Client: The target is a profilin-1-like protein from Hemiscylliidae: MAWMDYVDSLMTANGVGEVAIVGIGCKSIWAATKNGNFCKITCDQISALLGDIKVLQQNGIQLGDKKYTFVTTDCEQNSAANDWKWITISAKGDLKVSAVIHRTETSLILIEAANTDLKGPSLLEILQRTVNYLLANHI

My starting binder is this nanobody: DVQLVESGGGVVQPGGSLRLSCVASGYTSKIFLMGWYRQAPGKEREKVAHIFRGGTTGYADSAKGRFTISRDESKNTVYLQMNSLRPEDTAAYYCRADILVEGAFYWGQGTLVTVSS

Structure prediction before any mutation:
Amino acid sequence: MAWMDYVDSLMTANGVGEVAIVGIGCKSIWAATKNGNFCKITCDQISALLGDIKVLQQNGIQLGDKKYTFVTTDCEQNSAANDWKWITISAKGDLKVSAVIHRTETSLILIEAANTDLKGPSLLEILQRTVNYLLANHI
Amino acid sequence: DVQLVESGGGVVQPGGSLRLSCVASGYTSKIFLMGWYRQAPGKEREKVAHIFRGGTTGYADSAKGRFTISRDESKNTVYLQMNSLRPEDTAAYYCRADILVEGAFYWGQGTLVTVSS
Repeated sequence: MAWMDYVDSLMTANGVGEVAIVGIGCKSIWAATKNGNFCKITCDQISALLGDIKVLQQNGIQLGDKKYTFVTTDCEQNSAANDWKWITISAKGDLKVSAVIHRTETSLILIEAANTDLKGPSLLEILQRTVNYLLANHI
Repeated sequence: DVQLVESGGGVVQPGGSLRLSCVASGYTSKIFLMGWYRQAPGKEREKVAHIFRGGTTGYADSAKGRFTISRDESKNTVYLQMNSLRPEDTAAYYCRADILVEGAFYWGQGTLVTVSS
């Protein structure tokens, strides 16, 4: 399958540090930036992302070896707990780089900034172009 | 910017073959996918085949088994080998390059393929 081509394409955007695509059904990594943190994402971590958004908001998010703070989502106030399309998060630690997770029908696409210059909204725009392309082209 | 130049179109009898070429130049390093599309008179432009940067290919149902898309990385060239051509394959054929992260899509000028007796 061509999932690594999507990862490689997203990595060409200025300021993107790493990318992953994970399957919702199989809860496993389909493609990820080599030698980064996202290639370490576990089945349990994917399960947590697909669970109750209130838990993500209260407890934060673990991806690979890194922890993240929940920042915002597209989810309406009265939506089901796992009805979100995208969430933005911020890495904990010395550098608080932005990351975004976007849902497709069968997968989650994760993108993280290489540094603090690339902000959450800009990351989301880059990621949404890929998601819209998948929807429009049925590739 | 990316520039795309198609060649190889012409007139051929049913059952014949043609090989289309598309040479990409300019800012080619971010090209995510290249493809061939066609537009017959009175019809909408439709995808025929595509090839990802990594080499994975895909085909429309009308092209499967008859057409092959391929790439020569050293020449920045994508090919469409068209075999067992039919009158309904008559169309203008266009090369397209997608730079997904920039939301940019580039088209060539097209090359005409006519399949008739």

How does it sit on the target?

Consultant: The structures are computed rather than measured, as is each verdict on binding. Numbering is sequential along each chain, not by an antibody scheme.

The nanobody covers a mostly helical surface. In CDR1, F32 lies against target D5, Y6, S9 and Y133, while K30 hydrogen bonds to the backbone of target T12. In CDR2, F52 and T56 meet the target's N-terminal end, and the G54 backbone bonds to target D5. In CDR3, D98, L100 and F105 gather around target Y133, and V101 rests on target L10 and A13.

Client: What does F52->N do in CDR2?

Consultant: Predicted affinity is much lower. The phenylalanine ring covers target A2, D5, Y6 and I139, whereas the asparagine variant has no reliable pose. The amide probably offers too little in return for the lost packing.

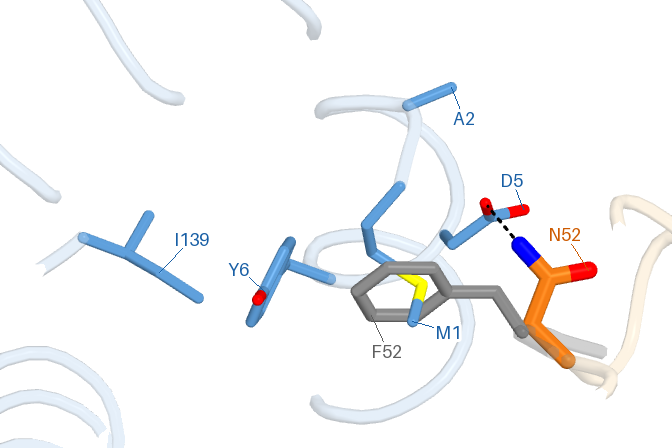
F52->N near target A2, D5, Y6 and I139, with the old side chain gray, the new one orange and target residues blue. In every panel, a dashed line is a polar contact in that particular model; the text goes by what most predictions agree on, which may be fewer bonds.

Client: And F52->E?

Consultant: This mutation is expected to hurt badly. The ring's contacts are given up, and the binder cannot be placed with confidence. A negative charge beside target D5 may add repulsion.

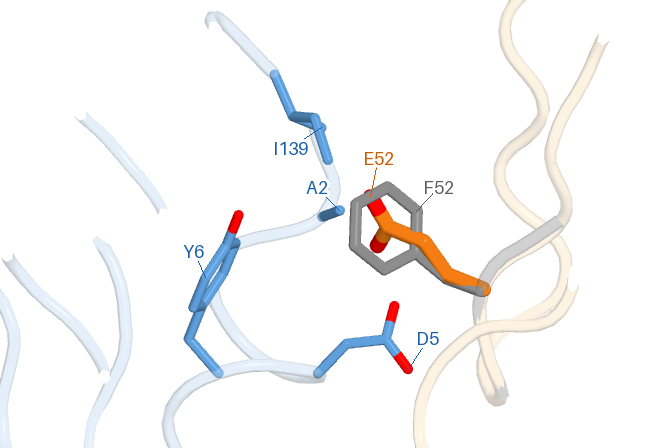
F52->E, laid onto the parent's pose, with target A2, D5, Y6 and I139.

Client: What about L33->M in CDR1?

Consultant: Predicted affinity is about the same, so the parent sequence keeps leucine. L33 only grazes target Y133 and I139, and methionine only grazes Y133. Exchanging hydrophobic side chains seems to matter little at such a marginal contact.

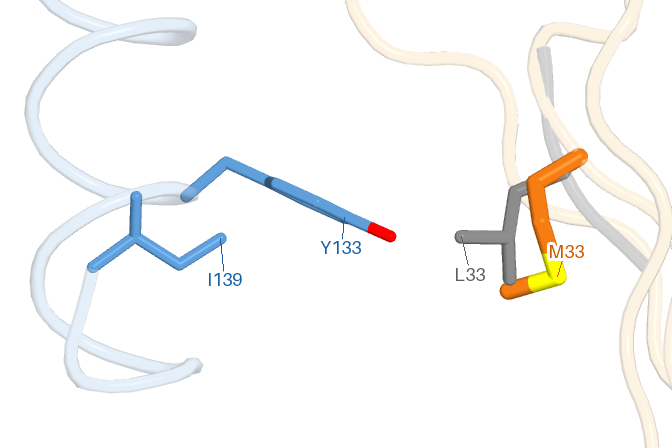
L33->M beside target Y133 and I139.

Client: Next door, how does F32->V fare?

Consultant: It lowers predicted affinity. Phenylalanine spans target D5, Y6, S9 and Y133, but valine reaches only S9. Binder F52, L100 and F105 also lose their packing against target A2, T130 and Y133, respectively, although binder T56 gains a hydrogen bond to target D5. The ring may help seat the other loops.

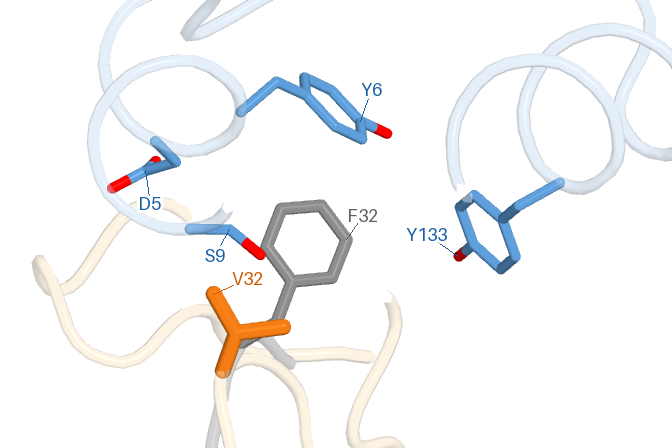
F32->V with target D5, Y6, S9 and Y133.

Client: What happens with F52->T?

Consultant: Predicted affinity is higher, and T52 enters the parent sequence. Threonine gives up the ring's contacts with target A2, Y6 and I139, but sits against M1 and D5 and hydrogen bonds to D5. Binder T56 also bonds to that aspartate, and binder F32 picks up target M1. Since asparagine and glutamate fare poorly, the benefit probably comes from a compact, well-placed hydroxyl rather than polarity alone.

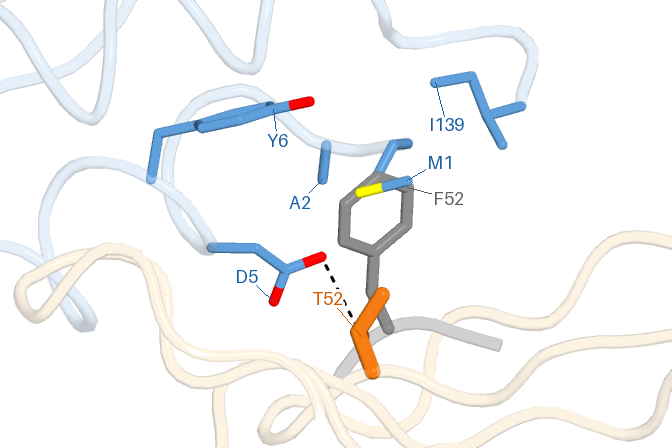
F52->T among target M1, A2, D5, Y6 and I139.

Client: And E102->R in CDR3?

Consultant: Predicted affinity falls far below that of the new parent sequence. Either residue only brushes target R129, but binder V101 loses its backbone hydrogen bond to that arginine, while binder L100 gains contact with target S9. A nearby positive charge may push R129 out of position.

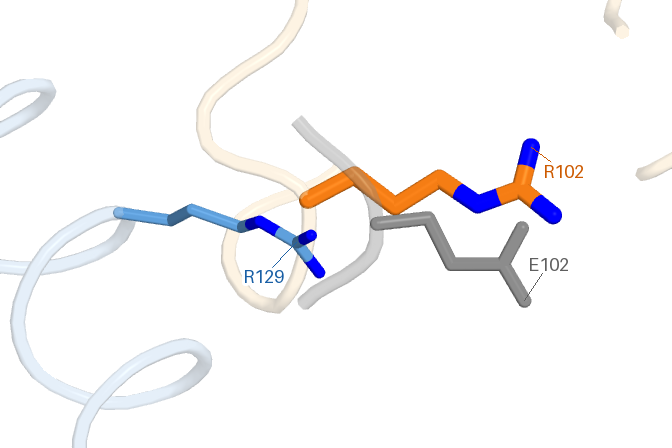
E102->R near target R129.

Client: What does V101->A do in that loop?

Consultant: It is expected to hurt greatly. Valine rests on target L10 and A13 and bonds to R129 through its backbone, while alanine makes only glancing contacts. Binder L100 gains packing against target S9 and L10 and a backbone bond to T130, but these apparently cannot replace valine's hydrophobic fit.

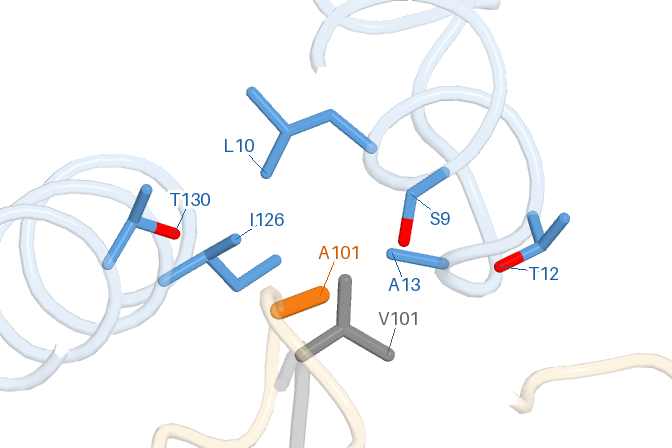
V101->A with target residues including L10, A13, I126 and T130.

Client: How about F32->S in CDR1?

Consultant: This variant has much lower predicted affinity. Serine hydrogen bonds to target S9, where the ring covers M1, D5, Y6, S9 and Y133. New contacts appear from binder K30, R53 and L100 to target N14, T12 and M1, respectively, yet the broad aromatic surface seems to be worth more.

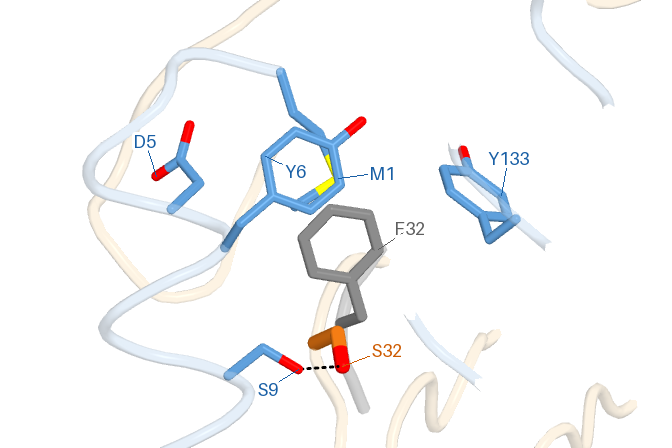
F32->S with target M1, D5, Y6, S9 and Y133.

Client: And H50->N in CDR2?

Consultant: Predicted affinity drops sharply. Histidine lies against target M1, whereas asparagine meets target N137 and hydrogen bonds to its backbone. The whole binder sits differently, so the loss is hard to assign to any one contact.

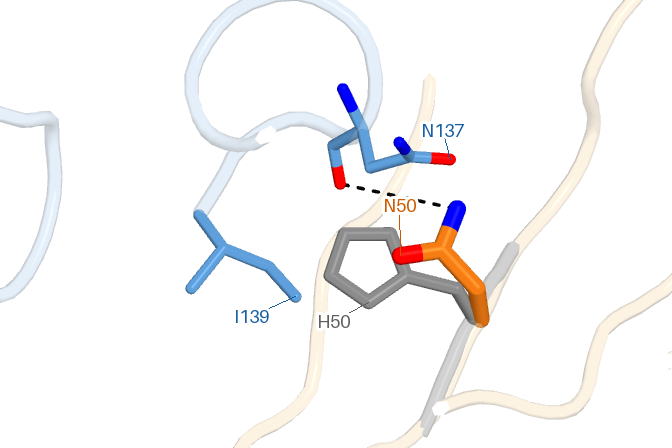
H50->N, with the old binder laid onto the new pose, near target N137 and I139.

Client: What does F32->V do now that the binder carries T52?

Consultant: It is expected to hurt severely. The ring's reach from target M1 to Y133 is lost, and no dependable pose emerges. Valine appears too small for this site whether binder position 52 holds phenylalanine or threonine.

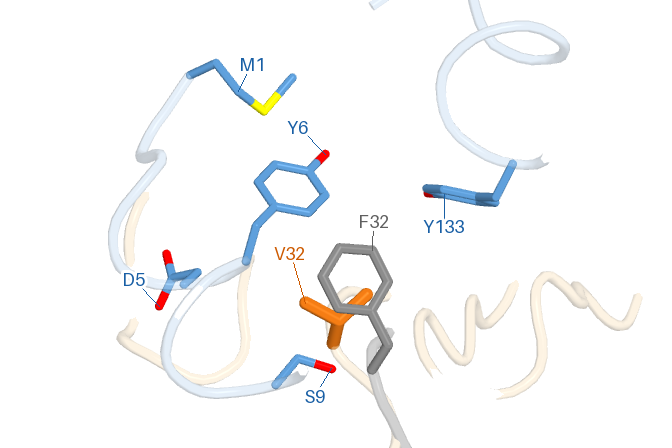
F32->V beside target M1, D5, Y6, S9 and Y133.

Client: What about K30->L in CDR1?

Consultant: Predicted affinity is far lower. Leucine still leans on target T12, but cannot donate lysine's hydrogen bond to its backbone. That bond probably matters, and a new contact between binder L100 and target S9 does not compensate.

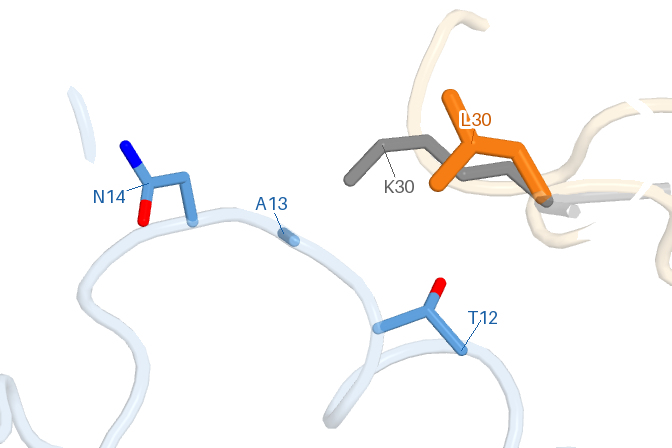
K30->L near target T12, A13 and N14.

Client: How does D98->N fare in CDR3?

Consultant: It lowers predicted affinity a great deal. In the parent sequence D98 only skims target Y133, yet the asparagine variant cannot be placed reliably. So light a contact does not explain the result, though the charge might help shape the loop.

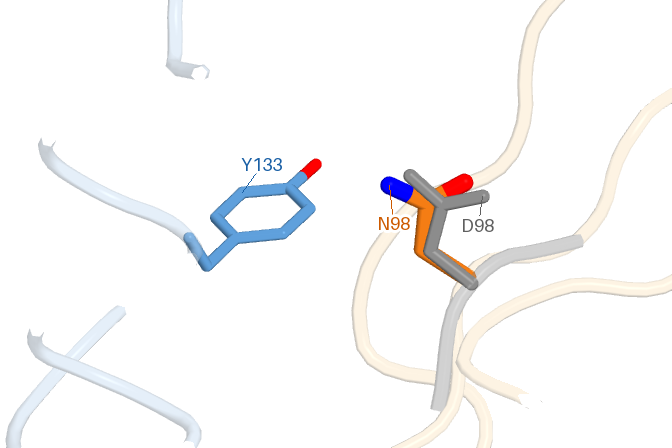
D98->N, laid onto the parent's pose, beside target Y133.

Client: And T56->I in CDR2?

Consultant: This is expected to hurt badly. Threonine hydrogen bonds to target D5, and with isoleucine the pose becomes uncertain. Both side chains are branched, but isoleucine lacks the hydroxyl and would bring nonpolar bulk toward a charged group, a likely mismatch.

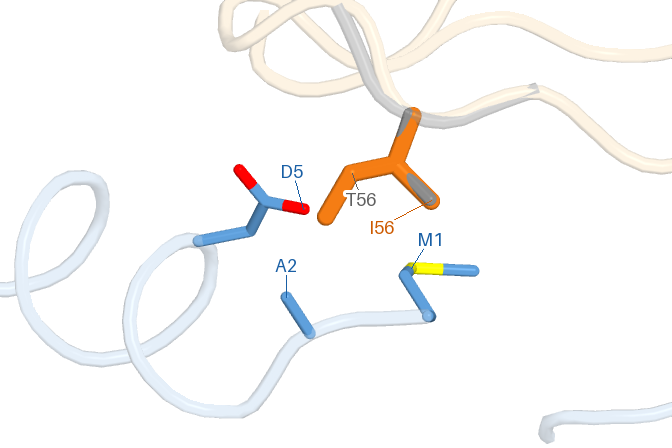
T56->I, laid onto the parent's pose, with target M1, A2 and D5.

Client: What happens with G103->P in CDR3?

Consultant: Predicted affinity is much lower. Glycine hardly meets target R129, so direct contact says little about why the variant lacks a trustworthy pose. Proline restricts the backbone and may prevent a turn that glycine allows.

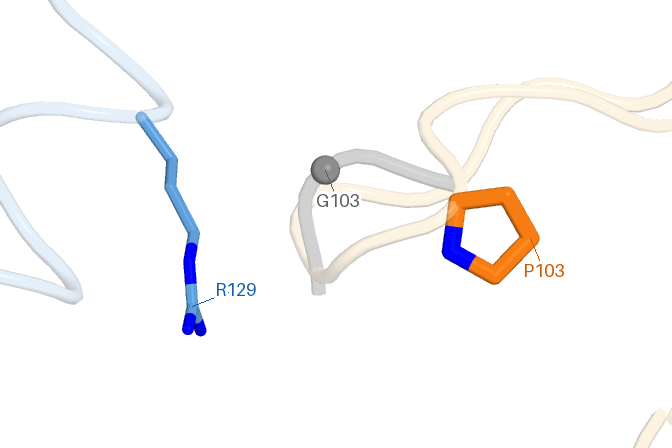
G103->P, laid onto the parent's pose, near target R129.

Client: And V101->K?

Consultant: The mutation is expected to hurt greatly. Valine's packing against target L10 and A13 and its backbone bond to R129 give way to an uncertain pose. Lysine would bring charge to a hydrophobic patch beside an arginine. Together with the alanine variant, this suggests a need for moderate nonpolar bulk.

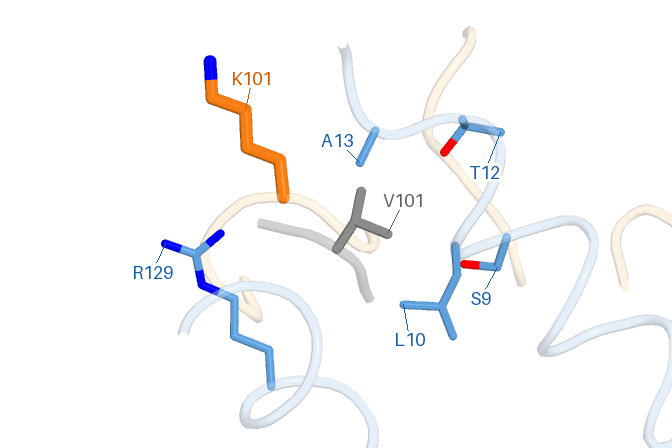
V101->K, laid onto the parent's pose, with target S9, L10, T12, A13 and R129.

Client: What does L100->I do, one position along?

Consultant: It is expected to help, and I100 joins T52 in the parent sequence. Leucine here contacts target Y6 and Y133, and isoleucine keeps both while adding T130. Branching closer to the backbone seems to fit the space between the target's helices better.

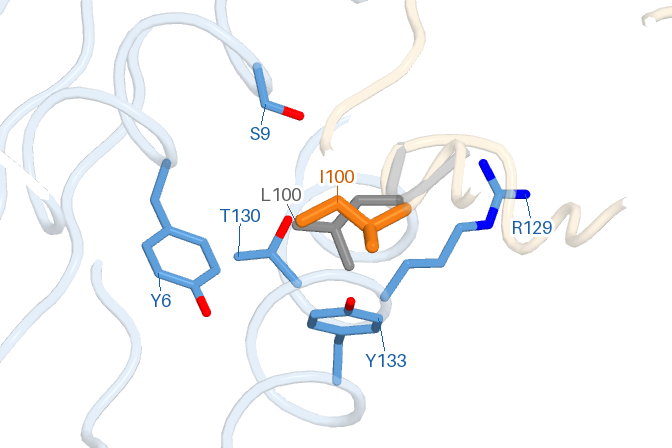
L100->I among target Y6, S9, R129, T130 and Y133.

Client: How about R53->K in CDR2?

Consultant: Predicted affinity is higher, so K53 is carried forward too. Arginine lightly brushes target D5, D8, S9 and T12, and lysine brushes only D5. Meanwhile, binder H50 gains packing against target I139. The slimmer side chain may let the loop settle while retaining its charge, but its own contacts do not explain the gain.

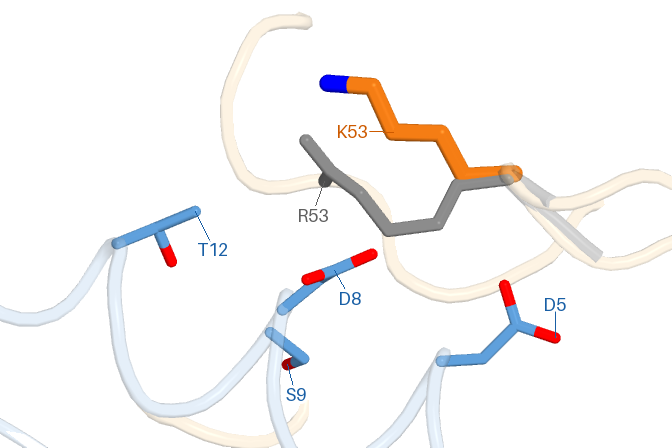
R53->K near target D5, D8, S9 and T12.

Client: And I100->H in CDR3?

Consultant: That variant has far lower predicted affinity. Isoleucine nestles against target Y6, T130 and Y133, while histidine yields no convincing pose. A flat, polar ring probably suits this space poorly compared with either branched hydrophobic side chain.

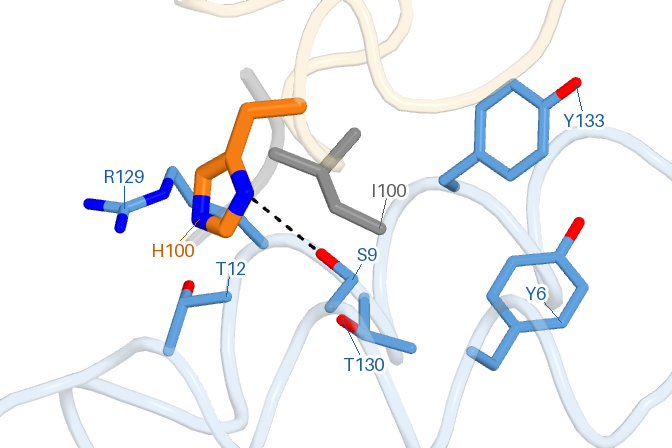
I100->H with target residues including Y6, R129, T130 and Y133.

Client: Which design comes out best overall?

Consultant: The one combining F52->T, L100->I and R53->K: DVQLVESGGGVVQPGGSLRLSCVASGYTSKIFLMGWYRQAPGKEREKVAHITKGGTTGYADSAKGRFTISRDESKNTVYLQMNSLRPEDTAAYYCRADIIVEGAFYWGQGTLVTVSS

Its predicted affinity is much higher than the starting design's, and its interface is modelled with confidence.

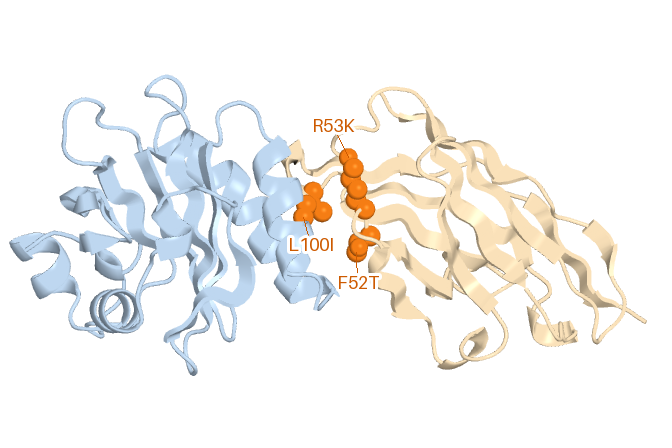
The whole final complex, with the target pale blue, the binder pale orange and side chains that differ from the start as orange spheres.

Client: So what does this target want from a binder?

Consultant: The predictions favor a closely fitted hydrophobic center. On the binder, that means an aromatic F32 across target D5, Y6, S9 and Y133, a branched I100 against target Y6, T130 and Y133, and V101 on target L10, A13 and I126, with its backbone bonded to R129. Binder D98 and F105 complete the surroundings of target Y133, with D98 hydrogen bonding to it in the final design.

Around that center, they favor specific polar contacts: binder T52 and the G54 backbone bonding to target D5, and binder K30 bonding to the backbone of target T12. They also favor lysine at binder position 53 and keeping H50, T56, E102 and G103, while position 33 accepts leucine or methionine.

They argue against shrinking binder F32 or V101, putting polar or charged side chains at 100 or 101, placing asparagine or glutamate at 52, making 30 or 56 nonpolar, and adding positive charge near target R129. A light contact is no sign that a position is free to change, since neutralizing binder D98 or stiffening G103 is expected to hurt badly.